# Mutating an antibody Fv against a DUF2188 protein

The starting design is an antibody Fv modelled against a DUF2188 domain-containing protein from Actinomycetes. All structures and binding changes here come from a computer model's assessment of each interface, not from measurement.

Target sequence: MSQPPVETYYENGKWKDKVEGKERAFKTFETKAEAQAAGRERAKELETEHIIKNMDGKISEKKSYGNDPRPPKGSRG

Starting design: VH: EVQLLESGGGLVQPGGSLRLSCAASGFTFSKYDMNWVRQAPGKGLEWVSSIYRLRGSTYYADSVKGRFTISRDNSKNTLYLQMNSLRAEDTAVYYCAGFKFALGMAVWGQGTTVTVSS VL: DIQMTQSPSSLSASVGDRVTITCRSSQRILYDLNWYQQKPGKAPKLLIFVADRLYSGVPSRFRGSGSETDFTLTISGLQPEDSATYYCQQDDGHVYTFGGGTKVEIK

Backbone model:
């Protein structure tokens, strides 16, 4: 039913986007801004969640692009 | 050469219907999320509707929900907008626009004019 | 829906001037903002995407900046051909929203 989230993250000196559960990033960028835009587009197209992580791996932003109502505070991380 | 060409505009009475087409050439149409954007005379740009490439999901501005239907036929490289229950405020130039992967609406047609008048 | 408030609605400036147009979103949109130029009788053209990236073929005197809620388009060294209306547009959500436009006129 729901599609896996799209993740924007930092690895090996580059910003990357992948679909959660996939081994490889589908896109790699020099800047966070570019990676966020690409990850957002994919998440919108898949109607799933876009998870953005800082360089240290902590989640800095989550946005939902599915049909789900907005979850209660705290359940989104 | 990348092109989008709208057609199907015209004069129609309130309550009437009209179907717009947008023919694409010079690029891989199926790789674009497609949009309709309109502009009333002397006014700014207003997004009308989108259809996404991956799942075919559709989204509409509140002003047209329930009255307009966006669709695409990738085998014909054509985007459509079915407009029903037309109102005077729908009078505008209608542009089709292609949204390519994180670049915004990079490709635009010349527009087709819809006039809703009794 | 995300509302985009653009200011000023119009401005008049001389060739060579530095012009600044602002765009403010009603909610946080990170970098998901594009800028378009539209000349009378023509379709819009993409200028800037992802808040600050210059689209191919756009002169370097155009610069985008900002993030989250406050965004700026700057034209440094205004040219006669820059007389146009400029629109910001958010694509953070499924419902896209344009700003009201800024008409730039040459004195």

The prefixes H: and L: mark the antibody's heavy and light chains, each numbered sequentially, and unprefixed residues belong to the target. The Fv sits across the target helix running from A33 to L46. The heavy chain covers the acidic stretch of E41, E45 and E47, while the light chain meets the start of the helix, R40, K44, and the nearby E61, K63 and Y65. Each mutant is built on, and compared with, the working design, meaning the best so far.

## D to N at heavy position 33

H:D33, in CDR-H1, rests against E45, with its negative charge near both E41 and E45. With asparagine here, predicted binding improves greatly, and this mutant becomes the working design.

H:N33 still touches E45 and now hydrogen-bonds to E41 and E45. A neutral amide of similar size probably replaces charge repulsion with favorable hydrogen bonding.

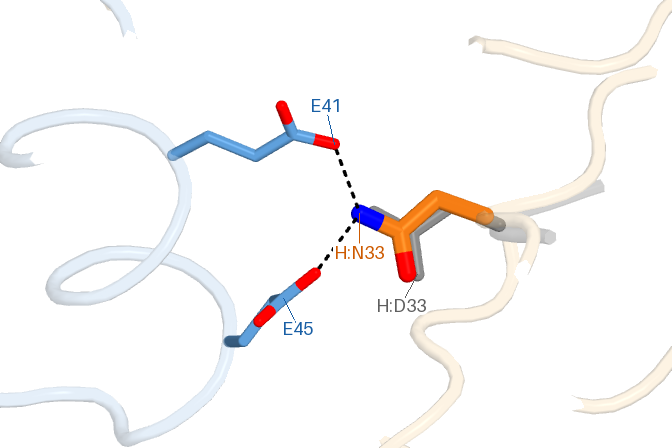
D to N at heavy position 33, with the old side chain gray, the new one orange, and target residues E41 and E45 blue. Throughout, dashed lines are the polar contacts of just the one model drawn; the discussion ignores those that don't recur across predictions.

## R to G at heavy position 55, H to K at light position 94

H:R55, in CDR-H2, touches Q3 and L46 and forms a salt bridge with E47. L:H94, in CDR-L3, lies against K44 and Y65 and hydrogen-bonds to the Y65 backbone. The double change seems to hurt predicted binding badly and is dropped.

The model cannot place this mutant reliably, so its contacts offer no explanation.

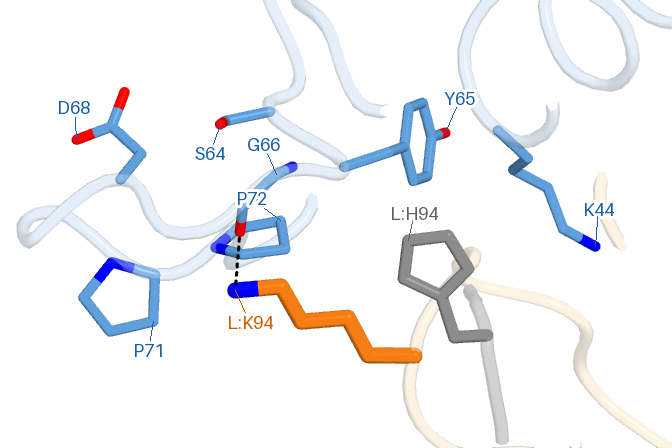
H to K at light position 94, with target residues including K44 and Y65.

## Y to V at heavy position 59, F to L at heavy position 101

H:Y59, in CDR-H2, hydrogen-bonds to E47, while H:F101, in CDR-H3, lies against K27, A38, E41 and R42. This mutant is expected to bind less tightly than the working design and is set aside.

H:V59 makes no stable contact, H:S57 loses its bond to E47, and H:L101 reaches only A38 and E41. Either smaller side chain could be responsible.

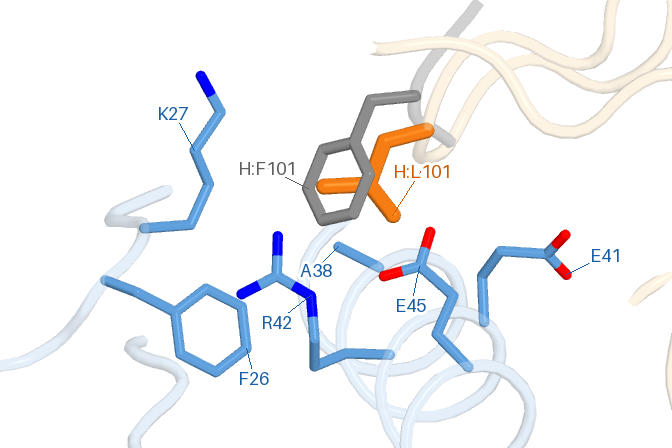
F to L at heavy position 101, with target residues including K27, A38, E41 and R42.

## Y to T at heavy position 59, G to A at light position 93

H:Y59 bonds to E47, and L:G93, in CDR-L3, makes a backbone hydrogen bond to K44. These mutations undermine the modelled interaction, and neither is kept.

L:A93 preserves the K44 bond, but H:T59 and H:S57 no longer bond to E47. That points toward position 59, although the pair cannot prove it.

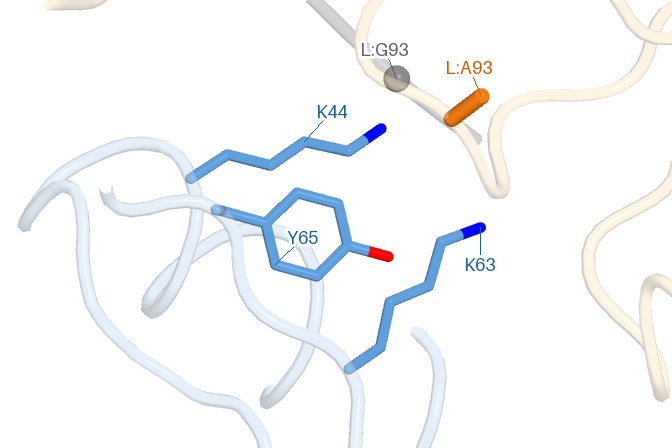
G to A at light position 93, with target residues K44, K63 and Y65.

## K to Y at heavy position 100

H:K100, in CDR-H3, only grazes E41. In the tyrosine mutant, predicted binding is weaker than in the working design, so lysine stays.

H:Y100 finds no lasting partner, and its neighbors H:F101 and H:A102 lose their contacts with E41. Position 100 may matter indirectly, by shaping the loop.

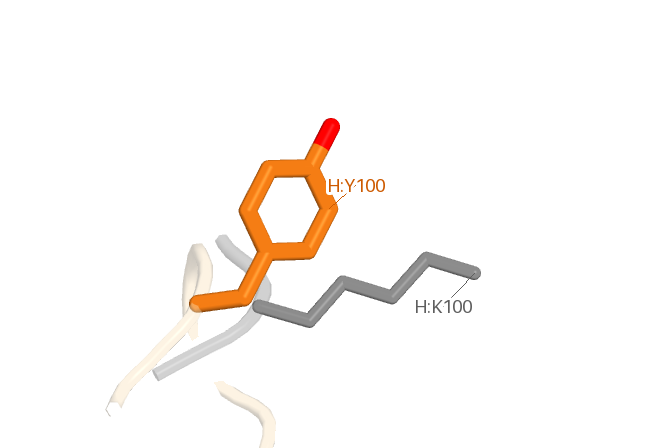
K to Y at heavy position 100, with no target residue near enough to draw.

## D to E at light position 92

L:D92, in CDR-L3, forms a salt bridge with K63 and a backbone hydrogen bond to Y65. The computed verdict on glutamate is an improved binder, which becomes the working design.

L:E92 keeps those interactions, packs against K63 and adds a hydrogen bond to Y65. Its extra methylene probably gives the same charge better reach, outweighing the lost contacts of L:L30 with E61 and L:Y96 with K44.

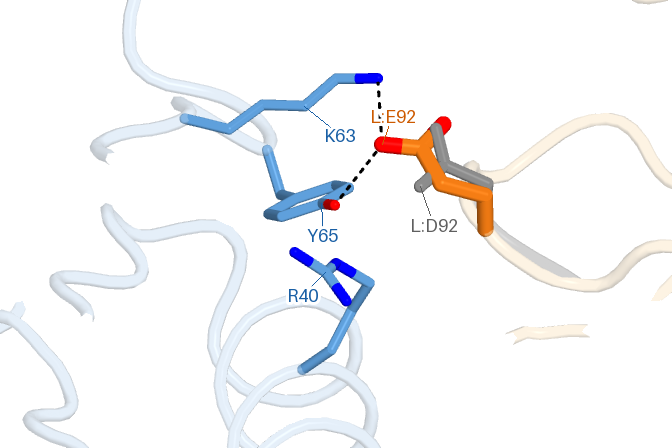
D to E at light position 92, with target residues R40, K63 and Y65.

## R to K at heavy position 55

H:R55 touches Q3 and L46 and pairs with E47. With lysine, predicted binding deteriorates relative to the working design, so arginine remains.

H:K55 retains the salt bridge and the L46 contact but misses Q3. Charge alone appears insufficient, and arginine's longer, broader side chain may fit better.

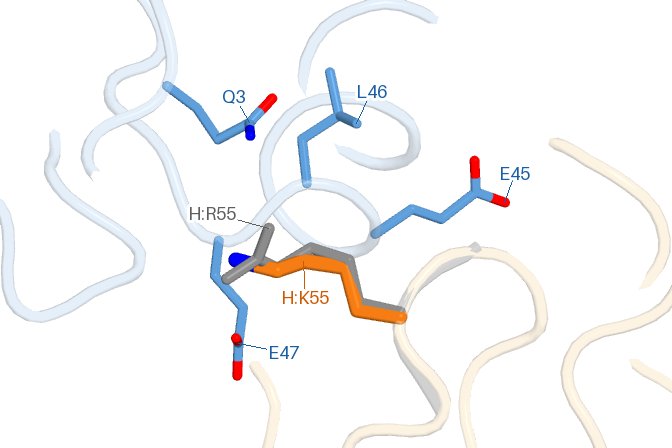
R to K at heavy position 55, with target residues Q3, E45, L46 and E47.

## A to P at heavy position 102

H:A102, in CDR-H3, sits against A38 and hydrogen-bonds to E41 through its backbone. The change to proline seems to hurt modelled binding and is discarded.

H:P102 merely brushes A37. Proline has no backbone amide hydrogen to donate, which likely explains the missing E41 bond.

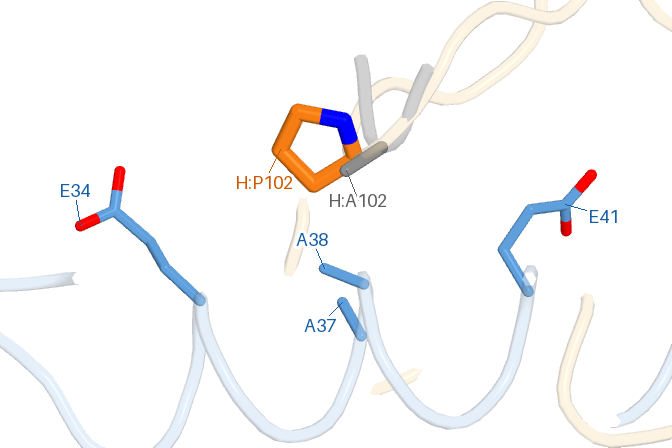
A to P at heavy position 102, with target residues E34, A37, A38 and E41.

## F to E at heavy position 101

H:F101 spreads across K27, A38 and E41. The glutamate mutant is predicted to bind less tightly than the working design and is not kept.

H:E101 gains a salt bridge with K27 but gives up the ring's packing, and H:A102 loses its E41 bond. The new charge pair apparently cannot replace a broad nonpolar surface.

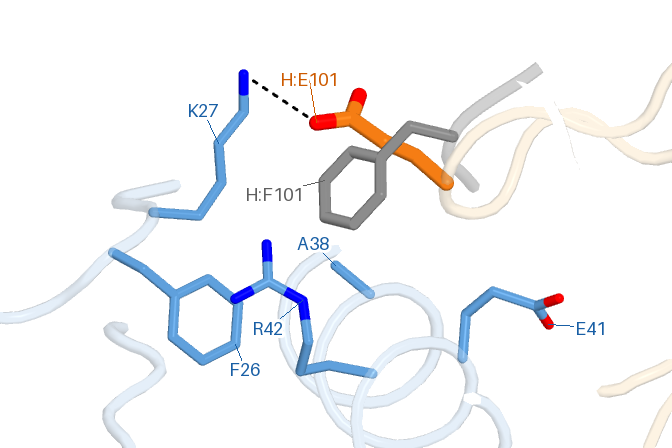
F to E at heavy position 101, with target residues including K27, A38 and E41.

## A to P at heavy position 102, R to K at light position 53

H:A102 contacts A38 and E41, while L:R53, in CDR-L2, lies against E34 and forms a salt bridge with it. Together, the mutations undermine the predicted interaction, and the working design stands.

H:P102 touches F29 instead of its former partners, and L:K53 touches E34 without the bridge. Proline was unfavorable alone, so it could account for this result.

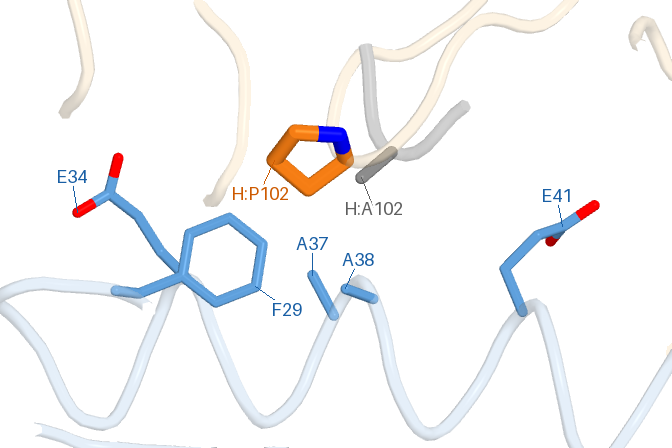
A to P at heavy position 102, with target residues including F29, A38 and E41.

## Y to I at heavy position 59

H:Y59 hydrogen-bonds to E47. In the isoleucine mutant, computed binding is weaker than in the working design, so tyrosine stays.

Like valine and threonine, H:I59 makes no stable contact. This single mutation suggests that the site needs tyrosine's long reach to bring a hydroxyl to E47.

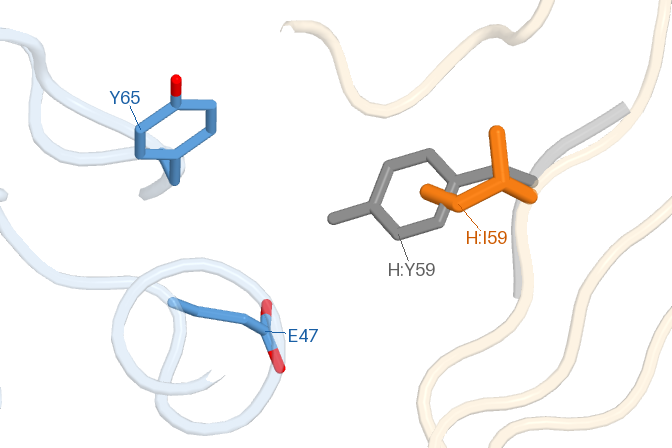
Y to I at heavy position 59, with target residues E47 and Y65.

## T to D at heavy position 58, F to M at heavy position 99

H:T58, in CDR-H2, has no regular target partner, and H:F99, in CDR-H3, rests on E41. The predicted verdict is a severely impaired binder, which is dropped.

H:D58 just skims P72, and H:M99 hardly reaches E41. Both H:F101 and H:A102 lose A38, suggesting a disturbed CDR-H3, though neither mutation can be singled out.

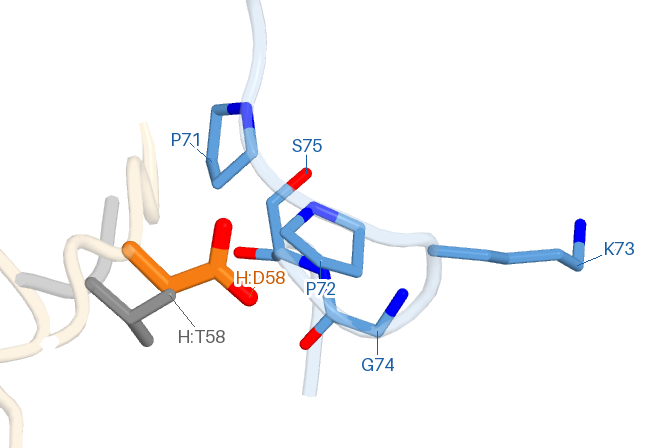
T to D at heavy position 58, with target residues P71 through S75.

## L to Y at heavy position 54, F to I at heavy position 101

H:L54, in CDR-H2, lies against E45 and L46, and H:F101 covers K27, A38 and E41. Predicted binding deteriorates sharply with this pair, leaving the working design unchanged.

H:Y54 keeps the same partners, but H:I101 retains only E41, and H:N33 loses its hold on E41 and E45. Removing the ring at 101, adding bulk at 54, or both may unsettle the fit.

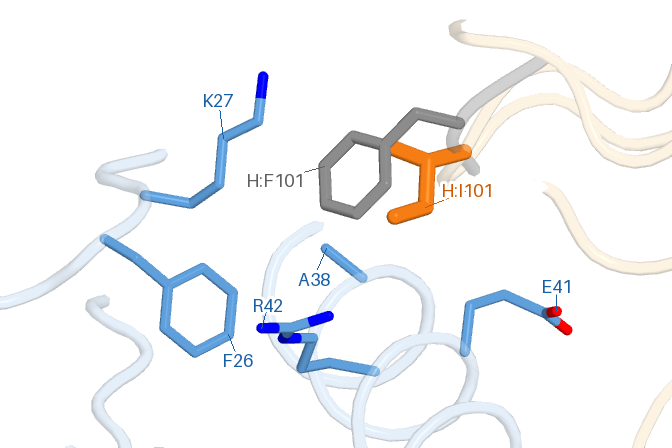
F to I at heavy position 101, with target residues including K27, A38 and E41.

## N to Y at heavy position 33, L to F at heavy position 54

H:N33 hydrogen-bonds to E41 and E45, and H:L54 touches E45 and L46. This change seems to hurt predicted binding greatly and is rejected.

No dependable bound arrangement emerges. The larger rings might crowd E45, but there are no contacts to confirm this.

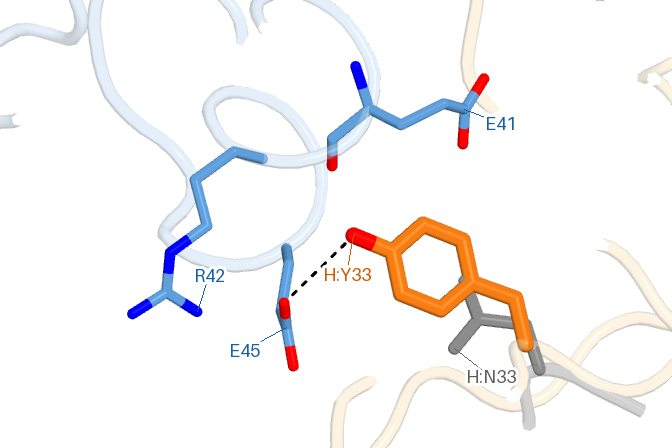
N to Y at heavy position 33, with target residues E41, R42 and E45.

## L to Y at light position 30, R to K at light position 53

L:L30, in CDR-L1, lightly brushes Q36, R40, I52 and E61, while L:R53 pairs with E34. This mutant is expected to bind more tightly than the working design and replaces it.

L:Y30 settles against R40, while L:K53 touches E34 without a salt bridge. L:D32 stops packing against R40, and L:E92 loses its backbone bond to Y65. An aromatic ring beside arginine is a plausible source of the gain, but neither mutation is tested alone.

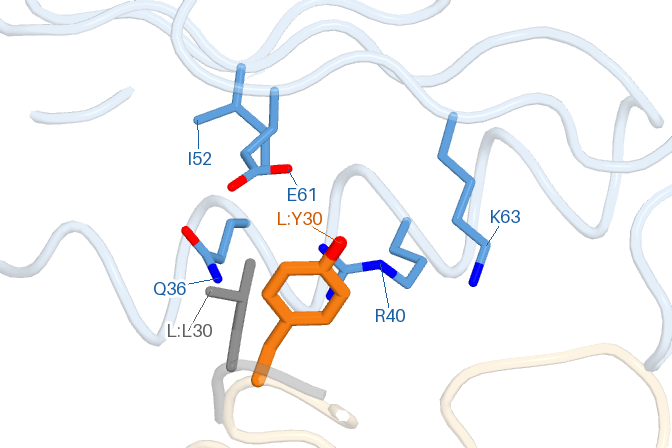
L to Y at light position 30, with target residues including Q36, R40, I52 and E61.

## The resulting design

The best design overall carries H:N33, L:Y30, L:K53 and L:E92. It is predicted to bind far better than the start, with a confidently modelled interface.

Final design: VH: EVQLLESGGGLVQPGGSLRLSCAASGFTFSKYNMNWVRQAPGKGLEWVSSIYRLRGSTYYADSVKGRFTISRDNSKNTLYLQMNSLRAEDTAVYYCAGFKFALGMAVWGQGTTVTVSS VL: DIQMTQSPSSLSASVGDRVTITCRSSQRIYYDLNWYQQKPGKAPKLLIFVADKLYSGVPSRFRGSGSETDFTLTISGLQPEDSATYYCQQDEGHVYTFGGGTKVEIK

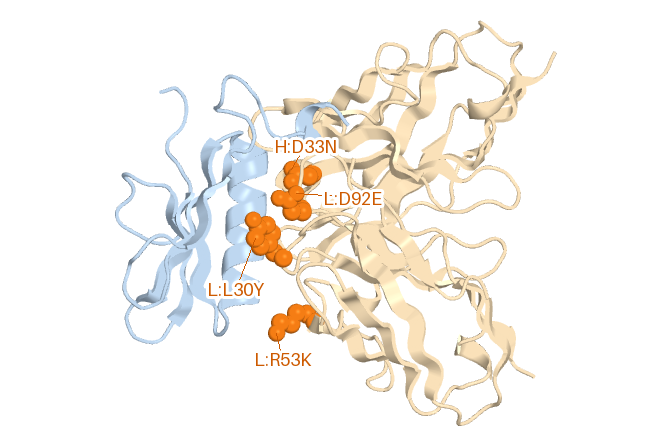
The whole final complex, with the target pale blue, the binder pale orange and the mutated side chains as orange spheres.

## What this target wants from a binder

Facing E41 and E45, the predictions favor a compact, neutral hydrogen-bond donor at heavy position 33, the clearest gain seen. Around E47, they favor the long polar side chains of H:R55 and H:Y59. Along the helix, they favor an aromatic ring at H:F101 and a small residue with a free backbone amide at H:A102, with H:K100 retained beside them.

On the light chain, the predictions favor the longer acid, glutamate, at position 92 near K63 and Y65. Tyrosine at 30, against R40, is favored in combination with lysine at 53.

On the heavy chain, they argue against an acid at 33 or 101, shorter side chains at 55, 59 or 101, and proline at 102. Aromatics at heavy 33 or 54 and replacements of H:T58, H:F99 or L:H94 also call for caution, although that evidence comes only from double mutants.